# A minibinder against an actinomycete barstar-domain protein

Target, a barstar (barnase inhibitor) domain-containing protein from Actinomycetes: MGCDIHGRVECRSGHGARDYDEDDWDCAIDLELLYHGRNYASFGCLFGVRNGWDCPPLAAGRGLPEDASTPTRRAFDDPDWHSPSWIGWDELQRADWDVKASGEDPPTRREVVLEDERWAPVWEVMRTLAGLYGDDHVRLVVWFDN

Starting binder, 63 residues: MSAKEEAQAYIDEVEKNGNDVDFFEFQKILRKYGISVEELIEFIKEMAEYRIRKAAEKAAEKQ

Co-folded model of the target and the binder:
């Protein structure tokens, strides 16, 4: 039985001025339009799901963000879905991509995640949004289904 | 009619009415026509720029 990733890319306006209402997080795009794979090693290295290589995850088990957008909260609505988490673009930028997974001749986190072309549209969208909103105002929210 | 034309018409209508962009409705347009990832990124950027402008306008109204 396979494991599928679901989620949303979220963004928030980068107003620094106190004259603004603080904008809520917005749901920018459904992950379904960007990622169509089942790279289990990446699910493990990012979120600790299907972590067969025992790679230290960057963002395991965080749940949905407390301030998740309404569309994102409503999208996570099936009792059989599991392991909600999230990771900021700022966290991805500062991550240690040279960490090695476990085992004999293991891959690095870089090889599993950043070199997987199936993830590239996700990173490009997040990078584009971060250029507009700021690195700490873009995040990927995920959950999983078997 | 093309996905680009329909997507642009949706964006124009949102701007005309001052409404928030509904990403779910926009995604339905994109799926209908099989738009490329490059075009998707361009539309996301345009929508994000629109939202940034609207946020700045809302903040200015409070002054």
């Amino acid at each position: 039985m396979g494991c599928d990733i679901h989620g949303r890319v979220e963004c928030r306006s980068g107003h620094g001025a106190r004259d603004y209402d603080e904008d809520d997080w917005d749901c920018a795009i459904d992950l379904e339009l960007l990622y169509h794979g089942r790279n289990y090693a990446s699910f493990g290295c990012l979120f600790g799901v299907r972590n067969g290589w025992d790679c230290p995850p960057l963002a395991a088990g965080r749940g949905l963000p407390e301030d998740a957008s309404t569309p994102t909260r409503r999208a996570f609505d099936d009792p059989d879905w599991h392991s909600p988490s999230w990771i900021g673009w700022d966290e991805l930028q500062r991550a240690d991509w040279d960490v090695k997974a476990s085992g004999e001749d293991p891959p690095t986190r870089r090889e599993v995640v950043l070199e997987d072309e199936r993830w590239a549209p996700v990173w490009e969208v997040m990078r584009t949004l971060a250029g507009l909103y700021g690195d700490d105002h873009v995040r990927l929210v995920v959950w999983f289904d078997n | 009619m093309s996905a680009k034309e329909e997507a642009q018409a949706y964006i124009d209508e949102v701007e005309k009415n001052g409404n928030d962009v509904d990403f779910f409705e926009f995604q339905k347009i994109l799926r209908k026509y099989g738009i490329s990832v490059e075009e998707l990124i361009e539309f996301i950027k345009e929508m994000a720029e629109y939202r940034i402008r609207k946020a700045a306008e809302k903040a200015a109204e409070k002054q």

The site combined a strand of the target (D26 to D30), the helical residues just after it (E32 to L34) and a helical surface running from P121 to Y133. The binder's helix 2 met the strand through F23, Q27 and R31, while its helix 3 lay along the helical surface and reached back to the strand. All structures and binding effects here were computed from modeled complexes, and none was measured.

Each round applied one or more changes to the baseline, the best design up to that point.

## Helix 3 and the target's helical surface

In round 1, the binder carrying E49D was predicted to underperform the baseline. The binder's E49 had rested against the target's L132, and the variant could not be placed with confidence. Aspartate keeps the charge but is a methylene shorter and less suited to a helix, either of which may have mattered.

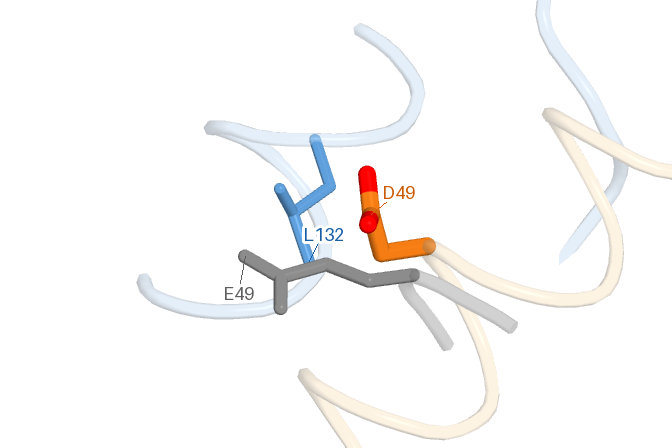
E49D laid onto the earlier pose beside the target's L132, with the old side chain gray, the new one orange and target residues blue. Dashes in these pictures mark polar contacts in a single prediction; the discussion ignores those that don't recur across predictions.

Round 2 tried I52L/A59P/Q63R, and the predicted verdict was inconsequential. The binder's L52 kept isoleucine's contacts with the target's L132 and Y133 and added S13. At the binder's tail, P59 had no steady partner and R63 lost glutamine's hydrogen bond to the target's D19. Gains and losses may have canceled, and the baseline stayed.

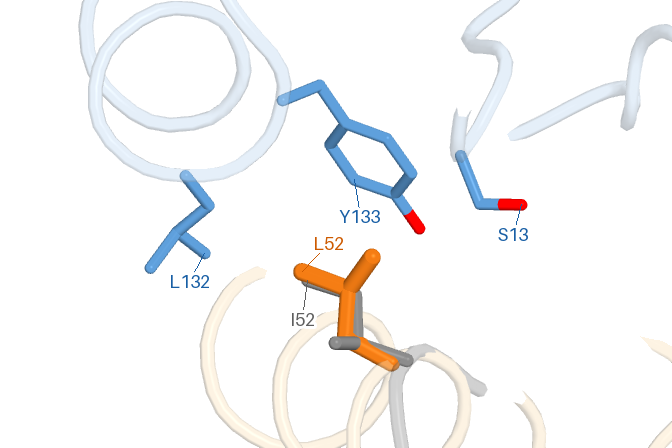
I52L with the target's S13, L132 and Y133.

For round 3, modeling suggested that I41V/K45N/I52Y loosened binding. The original residues had lined helix 3, with I41 against the target's E124 and T128, K45 against T128, and I52 against L132 and Y133. No reliable pose emerged, so the loss could not be assigned to one change.

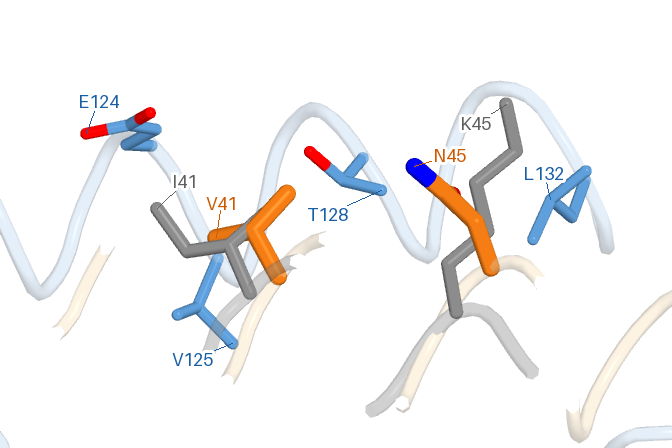
I41V and K45N with the target's E124, V125, T128 and L132.

## Between the target's strand and helices

Round 4's Q27M/I44V/R51Y was, in a word, worse by prediction. The binder's Q27 had touched the target's D30 and L33, I44 had sat among I29, V125 and L129, and R51 had formed a salt bridge with D26. The placement became uncertain. Losing a charge pair and shrinking a hydrophobic side chain were both plausible causes.

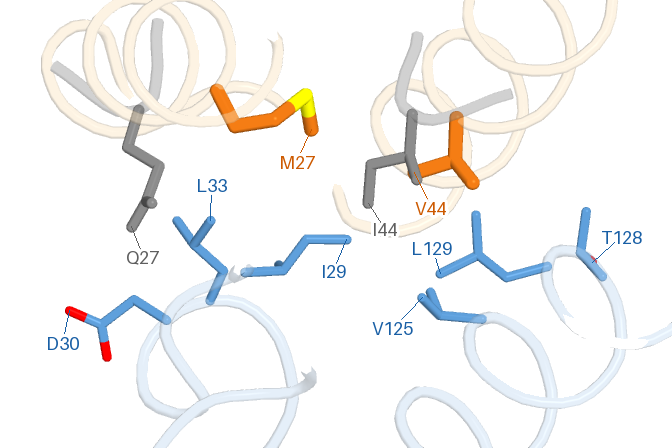
I44V and Q27M with the target's I29, D30, L33, V125, T128 and L129.

In the round 5 model, K45R appeared to leave the binder no better or worse at binding. Arginine lay against the target's T128 as lysine had, suggesting that either long, flexible side chain could cover it. Lysine was retained.

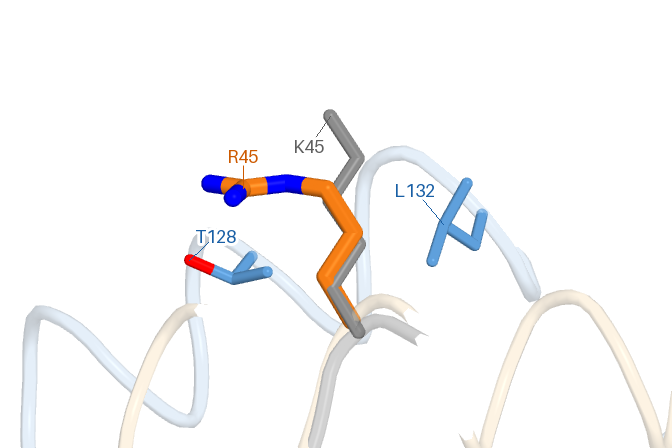
K45R with the target's T128 and L132.

In round 6, the binder carrying A55Y was predicted to match the baseline. Near the end of helix 3, tyrosine turned a grazing contact with the target's S13 into real packing, and the binder's F23 picked up the target's D26. Covering a small polar loop residue apparently added little, and the change was dropped.

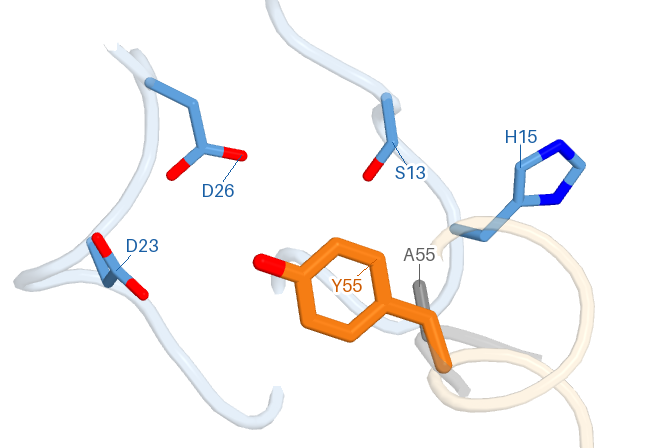
A55Y with the target's S13, H15, D23 and D26.

Round 7 tested I41S, with a predicted verdict of detrimental. Isoleucine had packed against the target's E124 and T128, whereas the serine variant had no dependable pose. A small polar side chain probably could not cover the nonpolar parts of those residues.

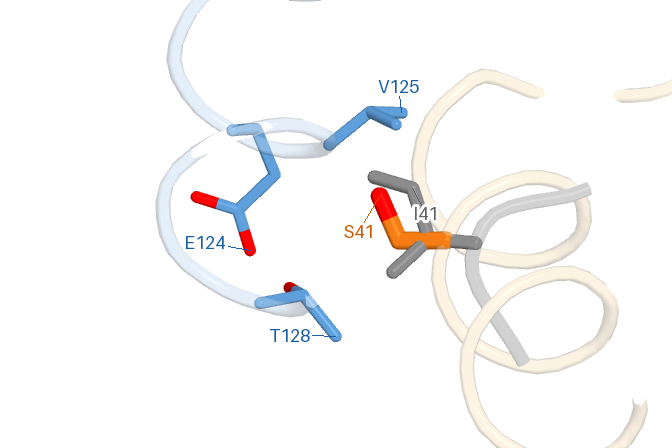
I41S with the target's E124, V125 and T128.

Modeling in round 8 suggested that I44W weakened binding. Isoleucine had fitted among the target's I29, V125 and L129, and with tryptophan the binder's position was unresolved. The indole ring was probably too large for this hydrophobic recess.

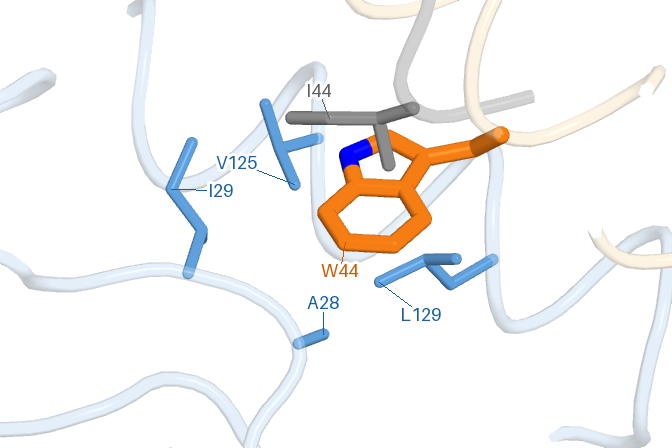
I44W with the target's A28, I29, V125 and L129.

The one-word prediction for round 9's R51K was better. Lysine kept the salt bridge to the target's D26 without arginine's additional packing there. The binder's F23 gained contact with D26, and its R31 packed against the target's D30 while also nearing the like-charged R8. The slimmer cation may have let the helices settle more favorably. R51K entered the baseline.

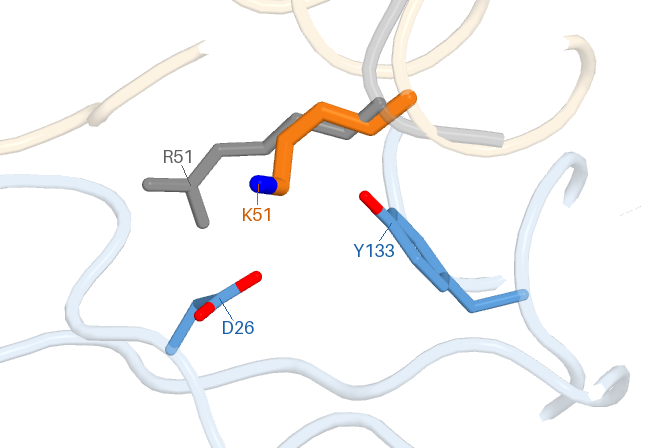
R51K with the target's D26 and Y133.

In round 10, I41V appeared to leave modeled binding where it was. The baseline's I41 now touched the target's E124 and V125; valine touched E124 and T128, and the binder's R31 gained a salt bridge to the target's E32. A smaller branched side chain seemed sufficient, which pointed toward the other changes as the trouble in round 3. Isoleucine stayed.

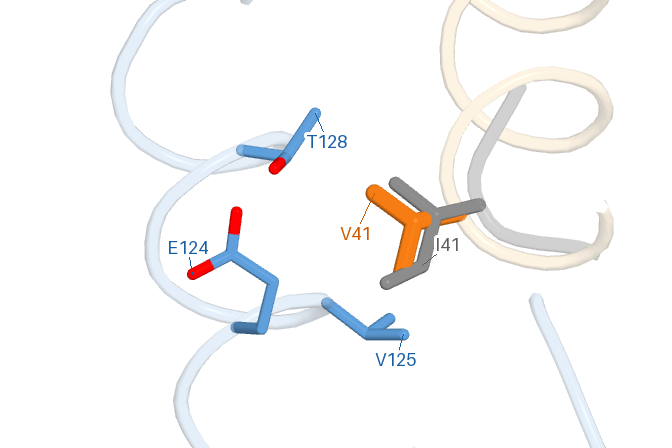
I41V with the target's E124, V125 and T128.

## Both binder helices and the target's strand

In round 11, the binder carrying F23D/A48K/I52L was expected to bind less well than the baseline. The binder's D23 traded phenylalanine's packing on the target's C11, D26 and A28 for a salt bridge to R8 and contact with P71. Its K48 still touched the target's Y133, reached C11 and C27, and paired with D26, while L52 left L132 and Y133 for G16.

The pose had shifted. Some contacts formed elsewhere, but the binder's F24, I41 and I44 lost the target's P71, E124 and V125, respectively. The new charge pairs apparently did not repay the disturbed packing.

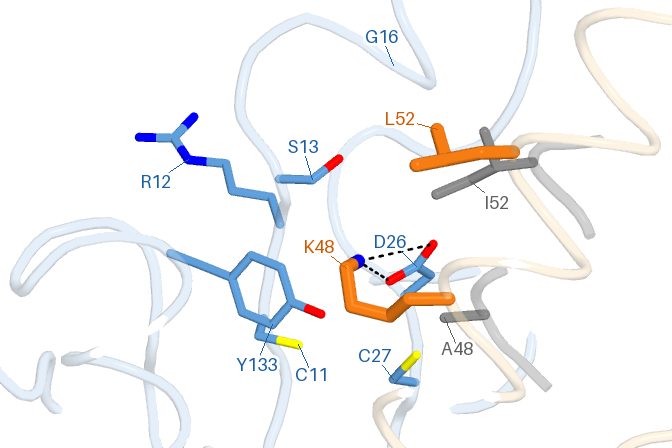
A48K and I52L, with the old binder laid onto the new pose, near the target's C11, G16, D26, C27 and Y133.

Round 12 tried R31K, and the computed verdict was neutral. Lysine preserved the salt bridge to the target's D30 and the packing on L33, and no longer sat near the target's R8. Either cation seemed to serve, and arginine remained.

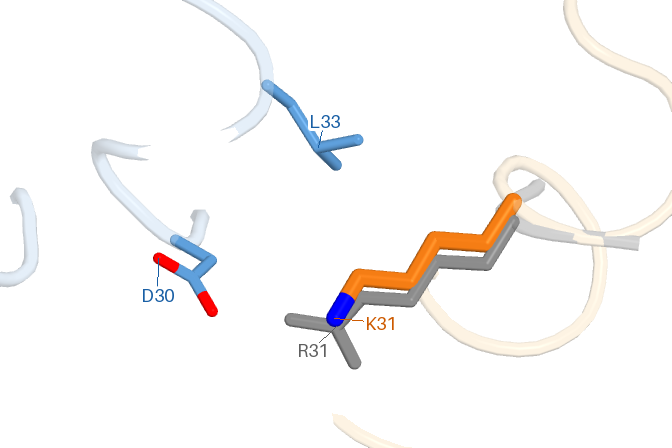
R31K with the target's D30 and L33.

For round 13, the prediction was that Q27L loosened binding. The baseline's Q27 had packed on the target's I29 and hydrogen-bonded to the backbone of D30. The variant yielded no trustworthy pose. Leucine's side chain cannot make that bond, so it may have left a polar backbone group without a partner.

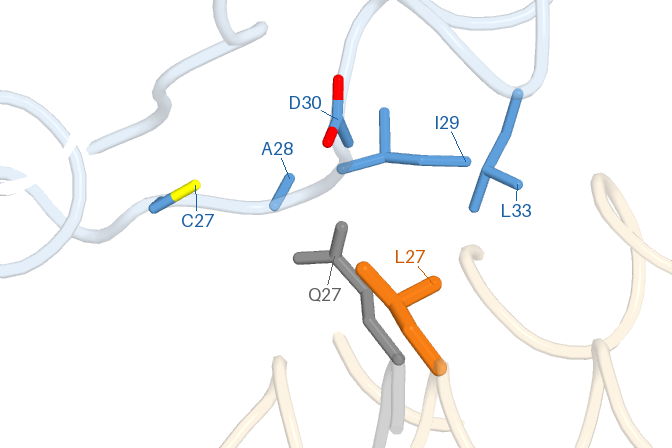
Q27L with the target's C27, A28, I29, D30 and L33.

Round 14's I41A came out, in a word, worse in the calculation. Alanine only brushed the target's E124 and V125, and the binder's neighboring I44 lost V125 too. Together with the serine and valine results, this suggested that position 41 needed at least valine's nonpolar bulk.

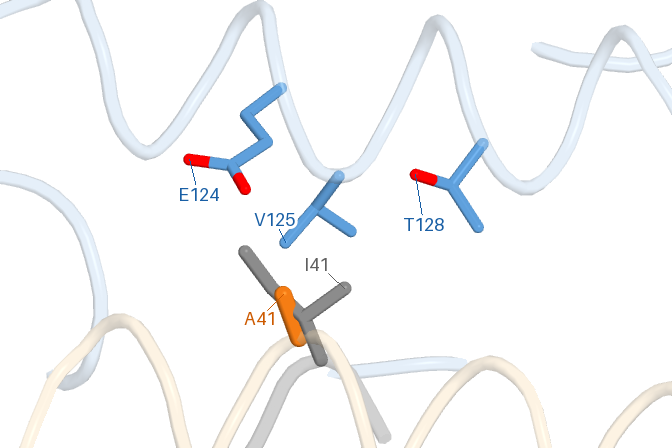
I41A with the target's E124, V125 and T128.

In the round 15 model, Q27N/L40P/I52A appeared to leave the binder far worse at binding, with no clear pose. The changes shortened the side chain bonded to the target's D30 backbone, replaced a leucine packed on I29 and L34, and trimmed the one covering L132 and Y133. Proline could also have distorted helix 3, but no single cause was isolated.

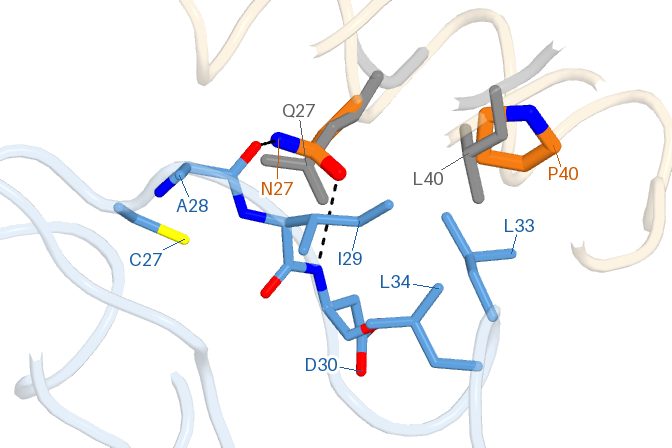
Q27N and L40P with the target's I29, D30, L33 and L34.

## The hydrophobic face and its surroundings

In round 16, the binder carrying G34P/V37I/I52L was predicted to outperform the baseline. Position 34, in a binder loop, had no steady target contact before or after. I37 packed on the target's P121 as valine had, and L52 added the target's S13 to L132 and Y133. The binder's R31 paired with the target's E32 and moved clear of R8, while F23 lost C11. A stiffer loop or fuller packing could have helped, though no change could be credited alone. All three were carried forward.

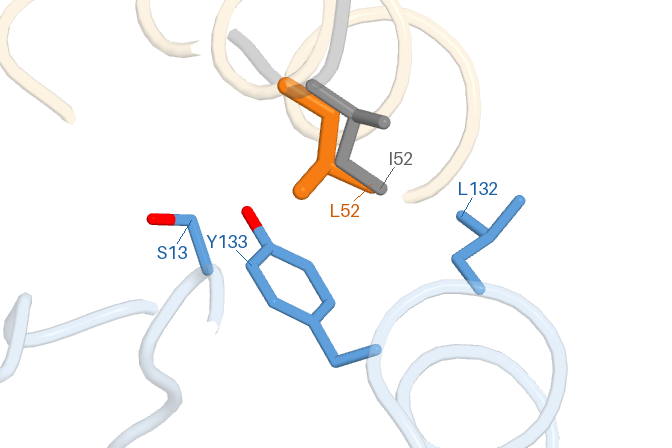
I52L with the target's S13, L132 and Y133.

Round 17 tested K16A/R31K/I44L, and the predicted effect was negligible. The binder's position 16, in helix 1, stayed out of steady contact. K31 held the target's D30 and L33 but gave up E32, and L44 met the target's I29, V125 and L129 just as isoleucine had. The recess seemed to accept an aliphatic residue of equal size. The baseline stood.

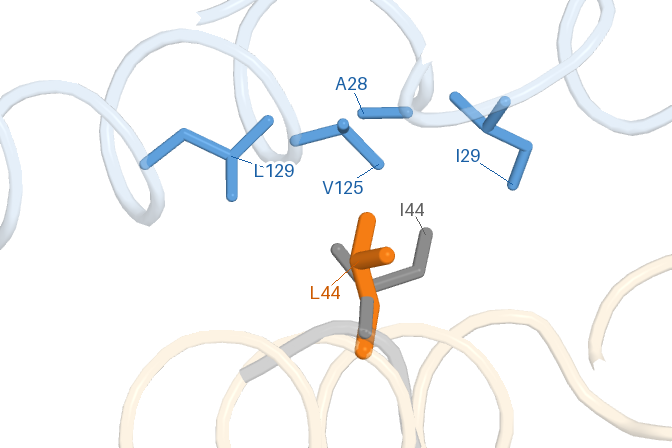
I44L with the target's A28, I29, V125 and L129.

Modeling in round 18 suggested that F24Y did not alter binding. Phenylalanine had skimmed the target's C27 and tyrosine skimmed P71, while the binder's Q27 lost the target's L33. The added hydroxyl found no evident use, and phenylalanine was kept.

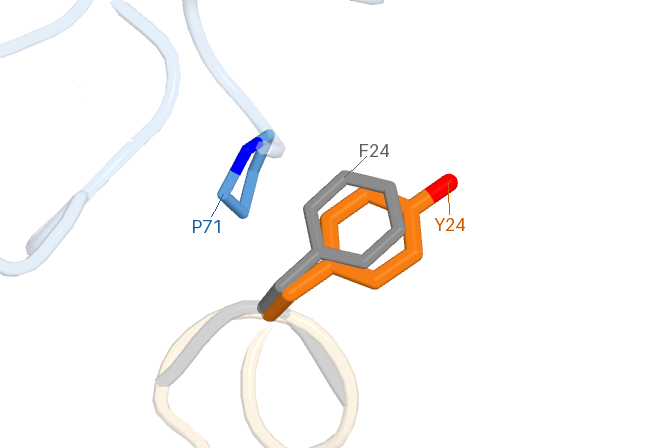
F24Y with the target's P71.

Round 19's Q8R was summed up by a prediction of far better. Neither residue at this position in the binder's helix 1 made steady contact with the target. The binder's F23, however, gained the target's R8, I29 and P71 while leaving D26, and Q27 lost the target's L33. The contacts did not directly explain the gain; an indirect repositioning of helix 2 or attraction to the acidic target was possible. Q8R was kept.

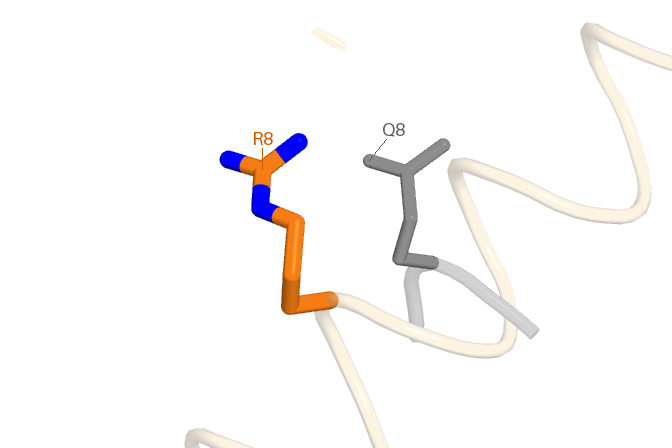
Q8R, with no target residue close enough to be drawn.

## What the target wants from a binder

The best design carried Q8R/G34P/V37I/R51K/I52L. It was predicted to bind far better than the starting binder, with a confidently modeled interface.

Final binder: MSAKEEARAYIDEVEKNGNDVDFFEFQKILRKYPISIEELIEFIKEMAEYKLRKAAEKAAEKQ

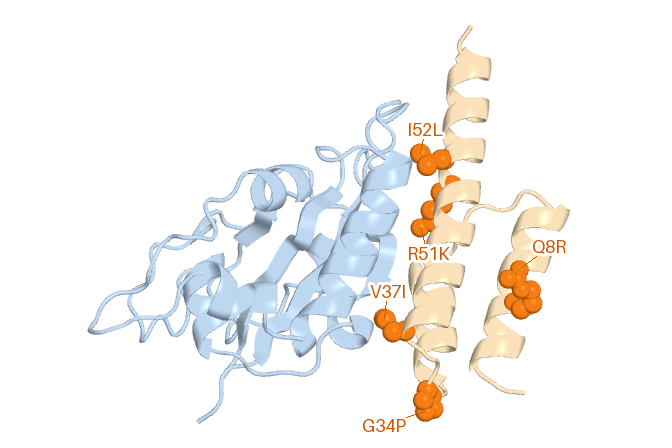
The final complex, with the target pale blue, the binder pale orange and side chains that differ from the start as orange spheres.

The predictions favored a continuous nonpolar face on helix 3. The binder's I37, L40, I41, I44, A48 and L52 covered the target's P121, I29, V125, L129, Y133 and L132. Position 41 accepted isoleucine or valine, and position 44 isoleucine or leucine. Alongside them, lysine or arginine at 45 and glutamate at 49 lay over the target's T128 and L132.

At the target's strand, they favored glutamine at binder position 27 for the backbone of D30, a cation at 31 for its carboxylate, and lysine over arginine at 51 for D26. The binder's aromatic F23 spread over the target's R8, C27 to I29 and P71. Arginine at binder position 8 was favored despite lying outside the interface.

The predictions argued against serine or alanine at 41, tryptophan at 44, leucine at 27 and aspartate at 49. Proline at 40 and charges at 23 and 48 were also suspect, although they were tried only in combinations.